Interface mutations in a nanobody designed against a CENP-V/GFA domain-containing protein

The target was a CENP-V/GFA domain-containing protein from Hyphomicrobiales.

Target sequence: MLRGSCHCGAVKFEFRENPEWLTECNCSACRRYGTIWAHGSPRNVTIEKAPDATFTYVWGDKMIAFHTCKTCGNTTHWSDLDEDYDRMAVNTRLVPFEDVKDIPIRHLDGADTGQFLD

Starting nanobody, numbered sequentially: EVQLVESGGGLVQPGGSLRLSCAASGFPISEYVVSWVRQAPGKGLEWIGRISVKGRTKYNPSLKSLVTISRDNSKNTLYLQMNSLRAEDTATYYCARLSRAGIRSRNELAGLDYWGQGTTVTVSS

Computed backbone of the complex, before any changes:
């Protein structure tokens, strides 16, 4: 289980899965956000926020939405625009380092091939 | 341990039909998007189609009339029915699971994390 929040605390999450690895994606959006993702099913993740606490950004093939805190600017999670894919991700940069430091990071070539590099 | 194992390949005559199976273990096949992909000798990978978590199918438009994807959740198994087979359908056929970490893009080969070893289909008289 991973717990995190944006810097100001307006957006908090509980990720109730045990990820074997985290993902660093090199696509133009992810590299600029500087995020390291834990991917899971929305059924296992709770996002705690006011309804208007975040704004969304949809880019590229327009298949996911990135969510960013309106107050402090931290990107907290992404959601799939099609619920039939049963996936989302939380930004583990927002989780205490001690809770993620031993989880391996895999590198996803989101900029070109869409394949894992390792 | 996540594993996908294809079966049902073999020799078939032109115009014939064949059903391939993909047995999944280590995960419920109903909880992931799973694709069929093929590779003809000396060619690149070609995406055939996929079945979504809710059981909705999508196909490569060039193959849509020839193929049907289904799954049996009680057997944790995905199927590919192929009809009216032609020599150009000779290939190794793979099933592959879409990672929740994978990019969902117009490139349907992107983000597939576990692949089977493949089953070979030869269409020849």
């Amino acid at each position: 289980m991973l717990r995190g929040s944006c810097h100001c605390g307006a957006v908090k999450f509980e990720f109730r899965e045990n990820p074997e690895w985290l993902t660093e994606c090199n696509c133009s959006a992810c590299r600029r956000y500087g995020t390291i993702w834990a991917h899971g099913s929305p059924r296992n993740v709770t996002i705690e926020k006011a309804p208007d606490a975040t704004f969304t950004y949809v880019w590229g093939d327009k298949m996911i939405a990135f969510h960013t805190c309106k107050t402090c600017g931290n990107t907290t999670h992404w959601s799939d625009l099609d619920e039939d894919y049963d996936r989302m991700a939380v930004n583990t940069r927002l989780v205490p380092f001690e809770d993620v430091k031993d989880i391996p990071i895999r590198h996803l070539d989101g900029a070109d091939t869409g394949q894992f590099l390792d | 341990e996540v594993q996908l194992v294809e079966s049902g390949g073999g020799l078939v005559q032109p115009g014939g039909s064949l059903r391939l199976s993909c047995a999944a273990s280590g995960f419920p096949i109903s909880e992931y998007v799973v694709s069929w992909v093929r590779q003809a000798p000396g060619k690149g990978l070609e995406w055939i189609g996929r079945i979504s978590v809710k059981g909705r199918t999508k196909y490569n438009p060039s193959l849509k009339s020839l193929v049907t994807i289904s799954r049996d959740n009680s057997k944790n198994t995905l199927y590919l029915q192929m009809n009216s087979l032609r020599a150009e359908d000779t290939a190794t056929y793979y099933c592959a699971r879409l990672s929740r970490a994978g990019i969902r893009s117009r490139n349907e080969l992107a983000g597939l994390d576990y692949w089977g070893q493949g089953t070979t289909v030869t269409v020849s008289s």

All structures and effects on binding described here were predicted by computation, and none was measured.

Round 1. Gly102→Pro and Arg104→Tyr were introduced together in the binder's CDR3. The Gly102 backbone had hydrogen-bonded to target Arg87, while Arg104 had lain against target Met63, Tyr85 and the like-charged Arg87 and formed a salt bridge with Asp80. The variant scored below the parent sequence and was discarded. It could not be placed reliably on the target. Proline may have restricted a backbone that needed glycine's freedom, but the two effects could not be separated.

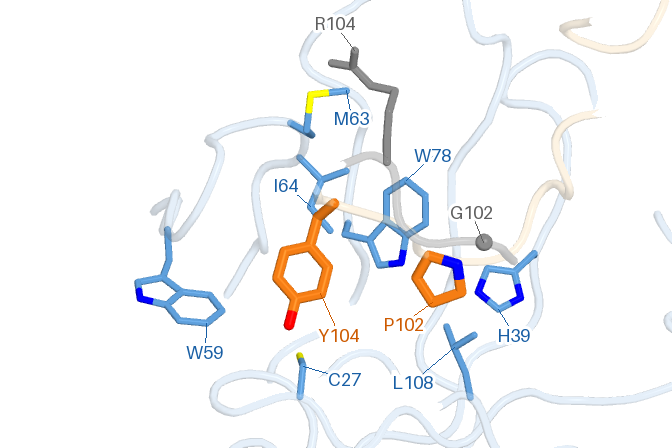
Gly102→Pro and Arg104→Tyr, with old side chains in gray, new ones in orange, and target residues including His39, Trp59 and Met63 in blue. Here and below, any dashes link polar atoms that lie close in one sampled model; a bond that most other predictions lack is treated as absent in the text.

Round 2. Lys58→Arg altered a CDR2 residue that had made no lasting contact with the target. The result scored about level with the parent sequence, which was retained. Arginine only grazed target Asp82 and Tyr85, suggesting that the choice between two positive side chains mattered little at this peripheral site.

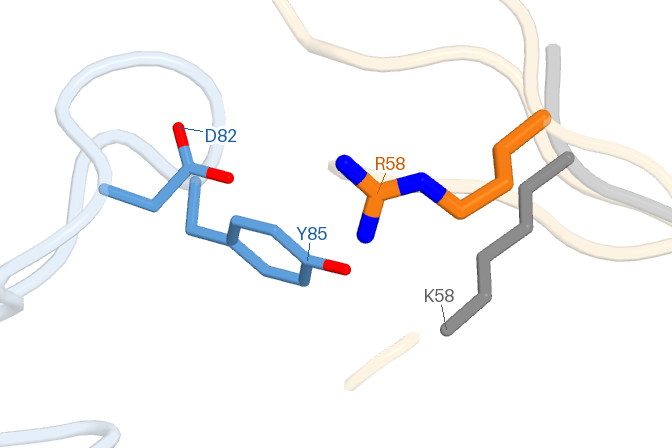
Lys58→Arg with target Asp82 and Tyr85.

Round 3. Ser105→Arg replaced a CDR3 serine that had only brushed target Asp61 and Met63. This variant scored above the parent sequence and took its place. Arg105 hydrogen-bonded to the backbone of target Asp112, presumably helped by its longer reach. That gain apparently outweighed the loss of contacts from binder Val53 and Lys54 to target Asp84, and from binder Leu109 to target Gln115.

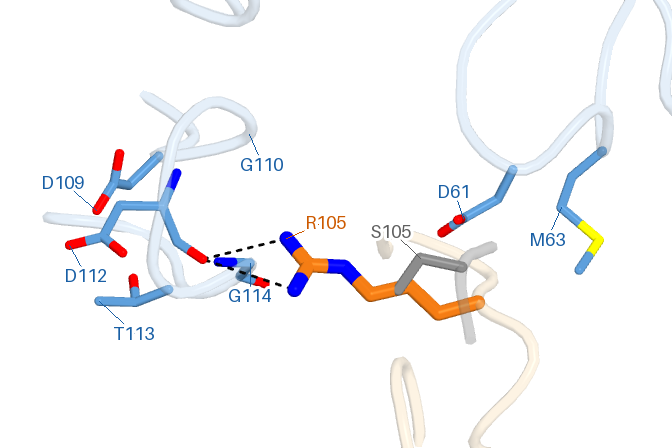
Ser105→Arg with target residues including Asp61, Met63 and Asp112.

Round 4. Arg100→Thr shortened a CDR3 residue that had rested against target Gly40, Ser41 and Arg87. Although close to the positive target Arg43, it had formed a salt bridge with Asp86 and hydrogen bonds to Arg87 and the Asp86 backbone. The mutant scored far below the parent sequence and was dropped. No dependable binding geometry emerged, probably because threonine had neither the length nor the charge to sustain this network.

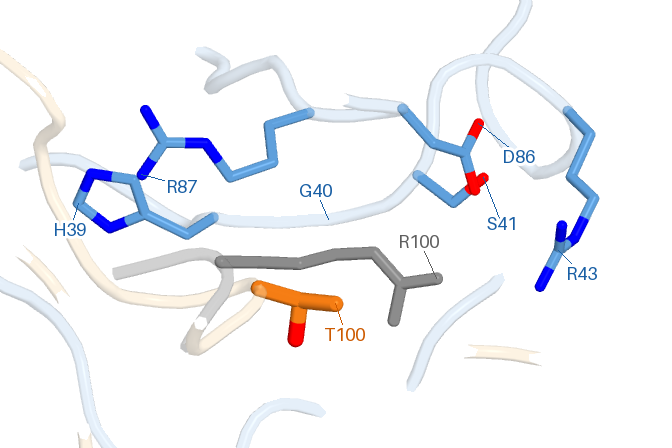
Arg100→Thr with target residues including Ser41, Arg43, Asp86 and Arg87.

Round 5. Leu98→Val and Arg104→Phe were combined in CDR3. Leu98 had touched target Tyr85, and Arg104 still lay against target Met63, Tyr85 and Arg87 while pairing with Asp80. Scoring above the parent sequence, the pair was carried forward. Val98 kept the Tyr85 contact, whereas Phe104 settled against target Cys27 and Trp59 and made a backbone-to-backbone hydrogen bond with Asp61. Binder Ser99 replaced Ala101 against target Phe116, and the binder's Ala101 and Leu109 backbones bonded to target Arg87 and Gln115, respectively. Exchanging charge repulsion for hydrophobic packing may have helped, although neither mutation was tested alone.

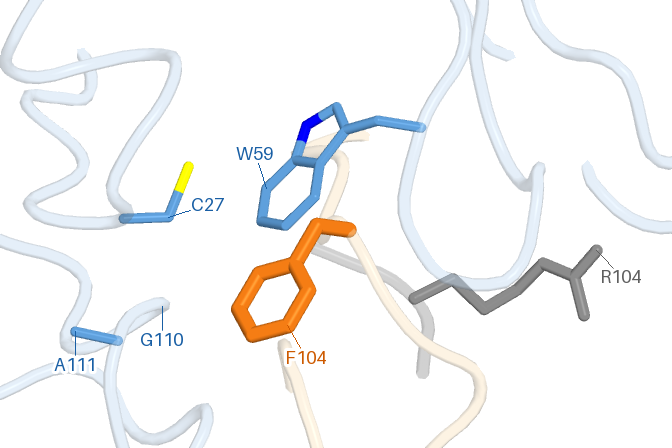
Arg104→Phe with target Cys27, Trp59, Gly110 and Ala111, the old binder superimposed on the new pose.

Round 6. Val33→Gly in CDR1 accompanied Arg105→Pro in CDR3. Val33 had contacted target Tyr85, and Arg105 had bonded to the target Asp112 backbone. The combination scored far below the parent sequence and was rejected. Gly33 made no persistent contact, and Pro105 leaned on target Met63. The backbone bonds from binder Phe104 and Arg106 to target Asp61 disappeared, as did the salt bridge from binder Arg50 to target Asp84. Lost packing, loop distortion by proline, or both could have been responsible.

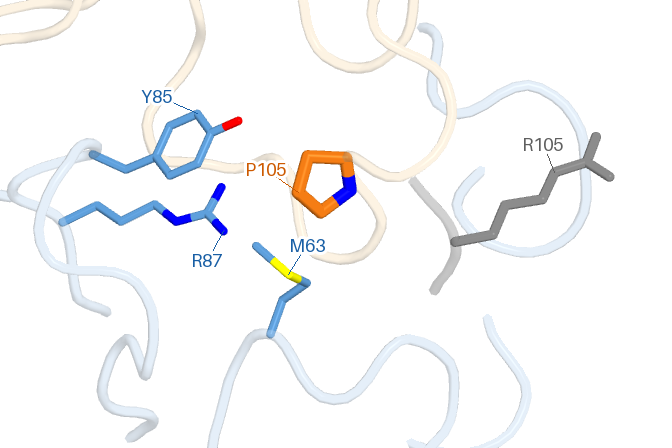
Arg105→Pro with target Met63, Tyr85 and Arg87, the old binder superimposed on the new pose.

Round 7. Arg106→Glu reversed the charge of a CDR3 residue that had touched target Asp61 and Met63 and bonded to Asp61 through its backbone. It scored below the parent sequence and was not kept. The backbone bond survived, and binder Phe104 gained contact with target Ile64, but the new carboxylate sat close to that of Asp61. Repulsion between the two acids was the likely cost.

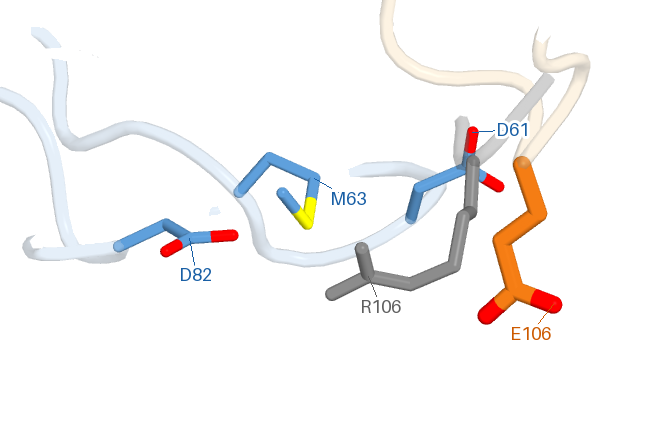
Arg106→Glu with target Asp61, Met63 and Asp82.

Round 8. Lys58→Arg in CDR2 was paired with Ala101→Ser in CDR3. Lys58 had no stable partner, while Ala101 had sat against target His39 and bonded through its backbone to Arg87. The double mutant scored far below the parent sequence and was set aside. Its position on the target was too uncertain for contacts to be assigned. Because Lys58→Arg had been neutral in an earlier background, suspicion fell on the serine.

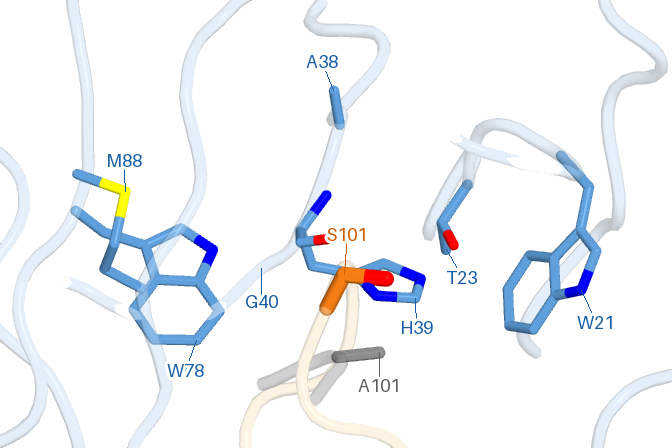
Ala101→Ser with target residues including Trp21, His39 and Trp78, the variant superimposed on the earlier design's pose.

Round 9. Val98→Trp enlarged a CDR3 side chain that had contacted target Tyr85. The variant scored far below the parent sequence, so valine stayed. Tryptophan reached both Tyr85 and Arg87 of the target, and binder residues 101 to 103 gained contacts. However, binder Ala101 and Phe104 lost their backbone bonds to target Arg87 and Asp61, and binder Asp113 left target Trp21. The bulky ring probably displaced the loop from a site that accommodated leucine or valine.

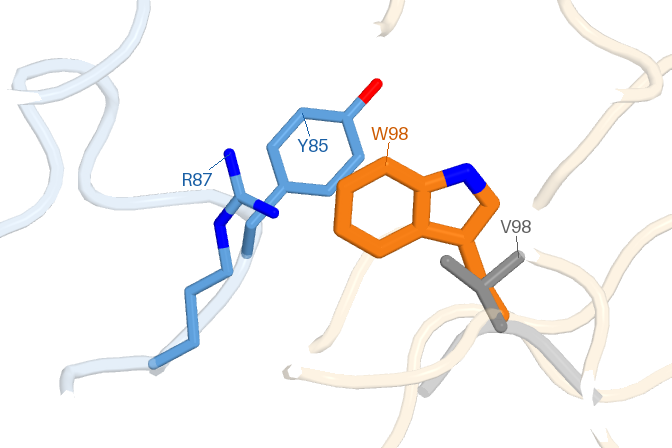
Val98→Trp with target Tyr85 and Arg87.

Round 10. Ala101→Trp replaced the CDR3 alanine that had touched target His39 and bonded to Arg87. This mutation scored far below the parent sequence and was discarded. The indole contacted target Trp21, His39 and Phe116, and binder Glu108 gained a hydrogen bond to target Tyr85. Meanwhile, binder Ser99 lost target Phe116, and binder Arg100 lost both its contact with target Ser41 and its bond to the Asp86 backbone. The ring seemed to fit only at its neighbours' expense.

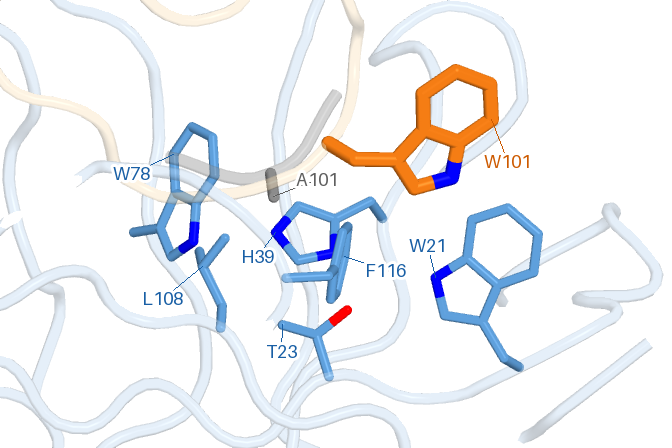
Ala101→Trp with target residues including Trp21, His39 and Phe116.

Round 11. Ile103→Val removed one carbon from a CDR3 residue that had rested on target Leu108. The variant scored roughly even with the parent sequence, and isoleucine remained. Valine made only glancing contact with target Met63, Arg87 and Leu108, and binder Asp113 and Tyr114 lost hydrogen bonds to target Arg106 and Trp21. New packing of binder Phe104 against target Cys30, Ile64 and Phe66 may have compensated.

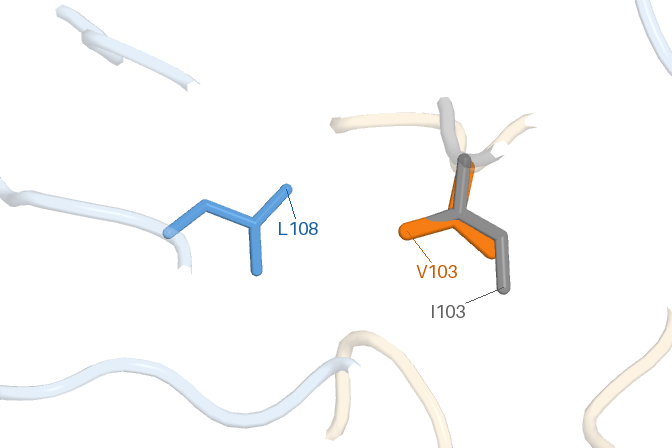
Ile103→Val with target Leu108.

Round 12. Ser52→Asn changed a CDR2 residue lying against target Asp84. It scored on a par with the parent sequence and was not adopted. Asparagine kept the contact and added a hydrogen bond to Asp84, while binder Phe104 reached target Ile64. These added contacts did not explain the unchanged result.

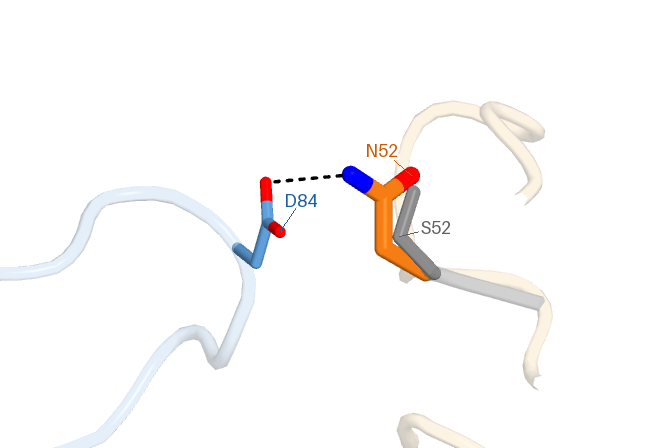
Ser52→Asn with target Asp84.

Round 13. Gly111→Met added a side chain at a CDR3 position whose backbone had hydrogen-bonded to that of target Gly114. The mutant scored below the parent sequence and was dropped. Methionine contacted target Tyr85, but the Gly114 bond was lost, along with backbone bonds from binder Phe104 and Leu109 to target Asp61 and Gln115. Glycine probably allowed a close backbone approach that methionine prevented.

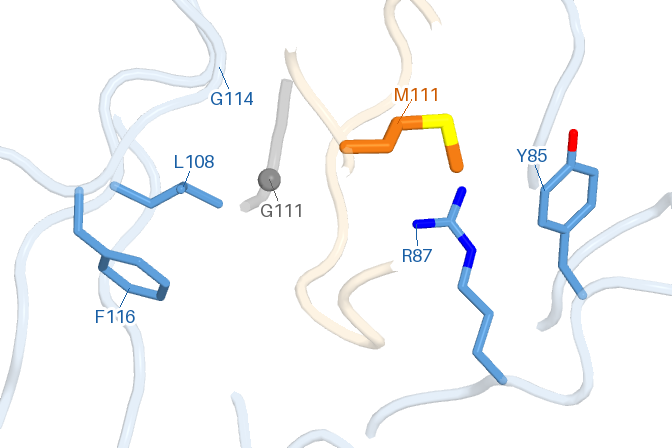
Gly111→Met with target residues including Tyr85, Gly114 and Phe116.

Round 14. Phe104→Val reduced the CDR3 residue that had lain against target Cys27 and Trp59 and bonded to the Asp61 backbone. The variant scored above the parent sequence and succeeded it. Valine preserved the Trp59 contact and the backbone bond, and exchanged Cys27 for target Ile64 and Phe66, although binder Tyr114 lost its hydrogen bond to target Trp21. A compact, branched side chain appeared to fit this hydrophobic patch better than an aromatic ring.

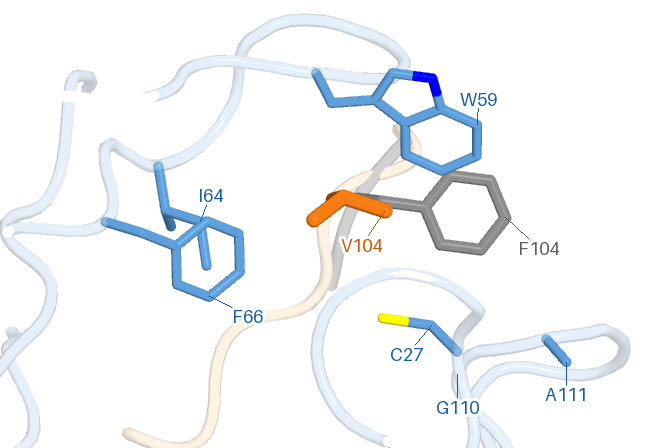
Phe104→Val with target residues including Cys27, Trp59, Ile64 and Phe66.

Round 15. Ala101→Ser was made alone, at the CDR3 alanine still touching target His39. It scored far below the parent sequence and was rejected. Serine kept that contact and hydrogen-bonded to His39, but binder Arg100 and Asn107 lost their bonds to the backbones of target Asp86 and Thr113, and binder Arg106 left target Met63. Together with rounds 8 and 10, this suggested that added polarity or bulk here unsettled the surrounding loop.

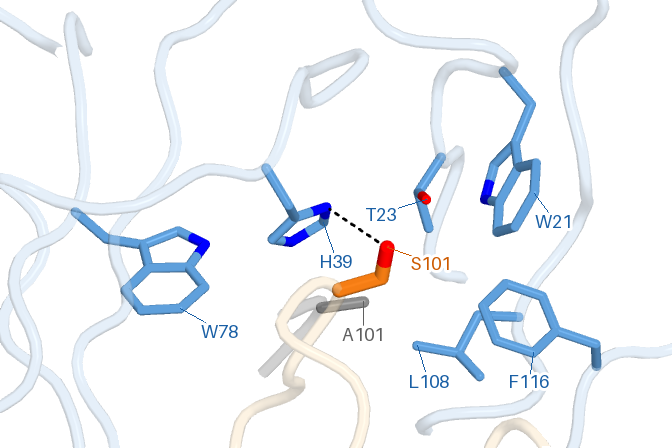
Ala101→Ser with target residues including Trp21, His39 and Trp78.

The best design came from round 14. It carried Leu98→Val, Arg104→Val and Ser105→Arg, scored far above the starting nanobody, and had a confidently predicted interface.

Final sequence: EVQLVESGGGLVQPGGSLRLSCAASGFPISEYVVSWVRQAPGKGLEWIGRISVKGRTKYNPSLKSLVTISRDNSKNTLYLQMNSLRAEDTATYYCARVSRAGIVRRNELAGLDYWGQGTTVTVSS

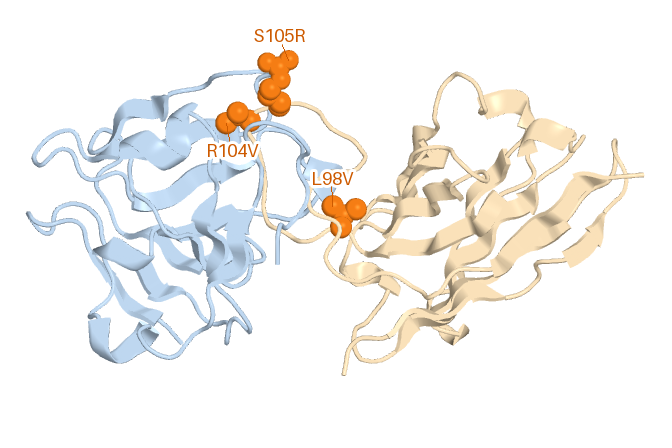
The final complex, with the target in pale blue, the binder in pale orange and side chains that differ from the start as orange spheres.

The predictions favoured an interface carried mainly by CDR3. They preferred arginine at binder position 100 to pair with target Asp86, alanine at 101 against target His39, and a compact hydrophobic residue at 104 against target Trp59, Ile64 and Phe66. Arginine suited both position 105 and position 106, the latter beside target Asp61, while glycine at 111 allowed backbone pairing with target Gly114. Modest aliphatic side chains served at 98 and 103, facing target Tyr85 and Leu108. In the modelled complex, CDR1 added Glu31 against target Arg43 and Val33 against target Tyr85, and the CDR2 residues Arg50, Lys54 and Arg56 complemented the acidic target pair Glu83 and Asp84.

The predictions disfavoured bulk at binder positions 98, 101 and 111, a hydroxyl at 101, a short neutral residue at 100 and an acid at 106. Prolines at 102 and 105 were suspect, although each was tested only alongside another mutation. Overall, preserving the hydrogen bonds along CDR3 appeared to matter more for predicted binding than adding a local contact.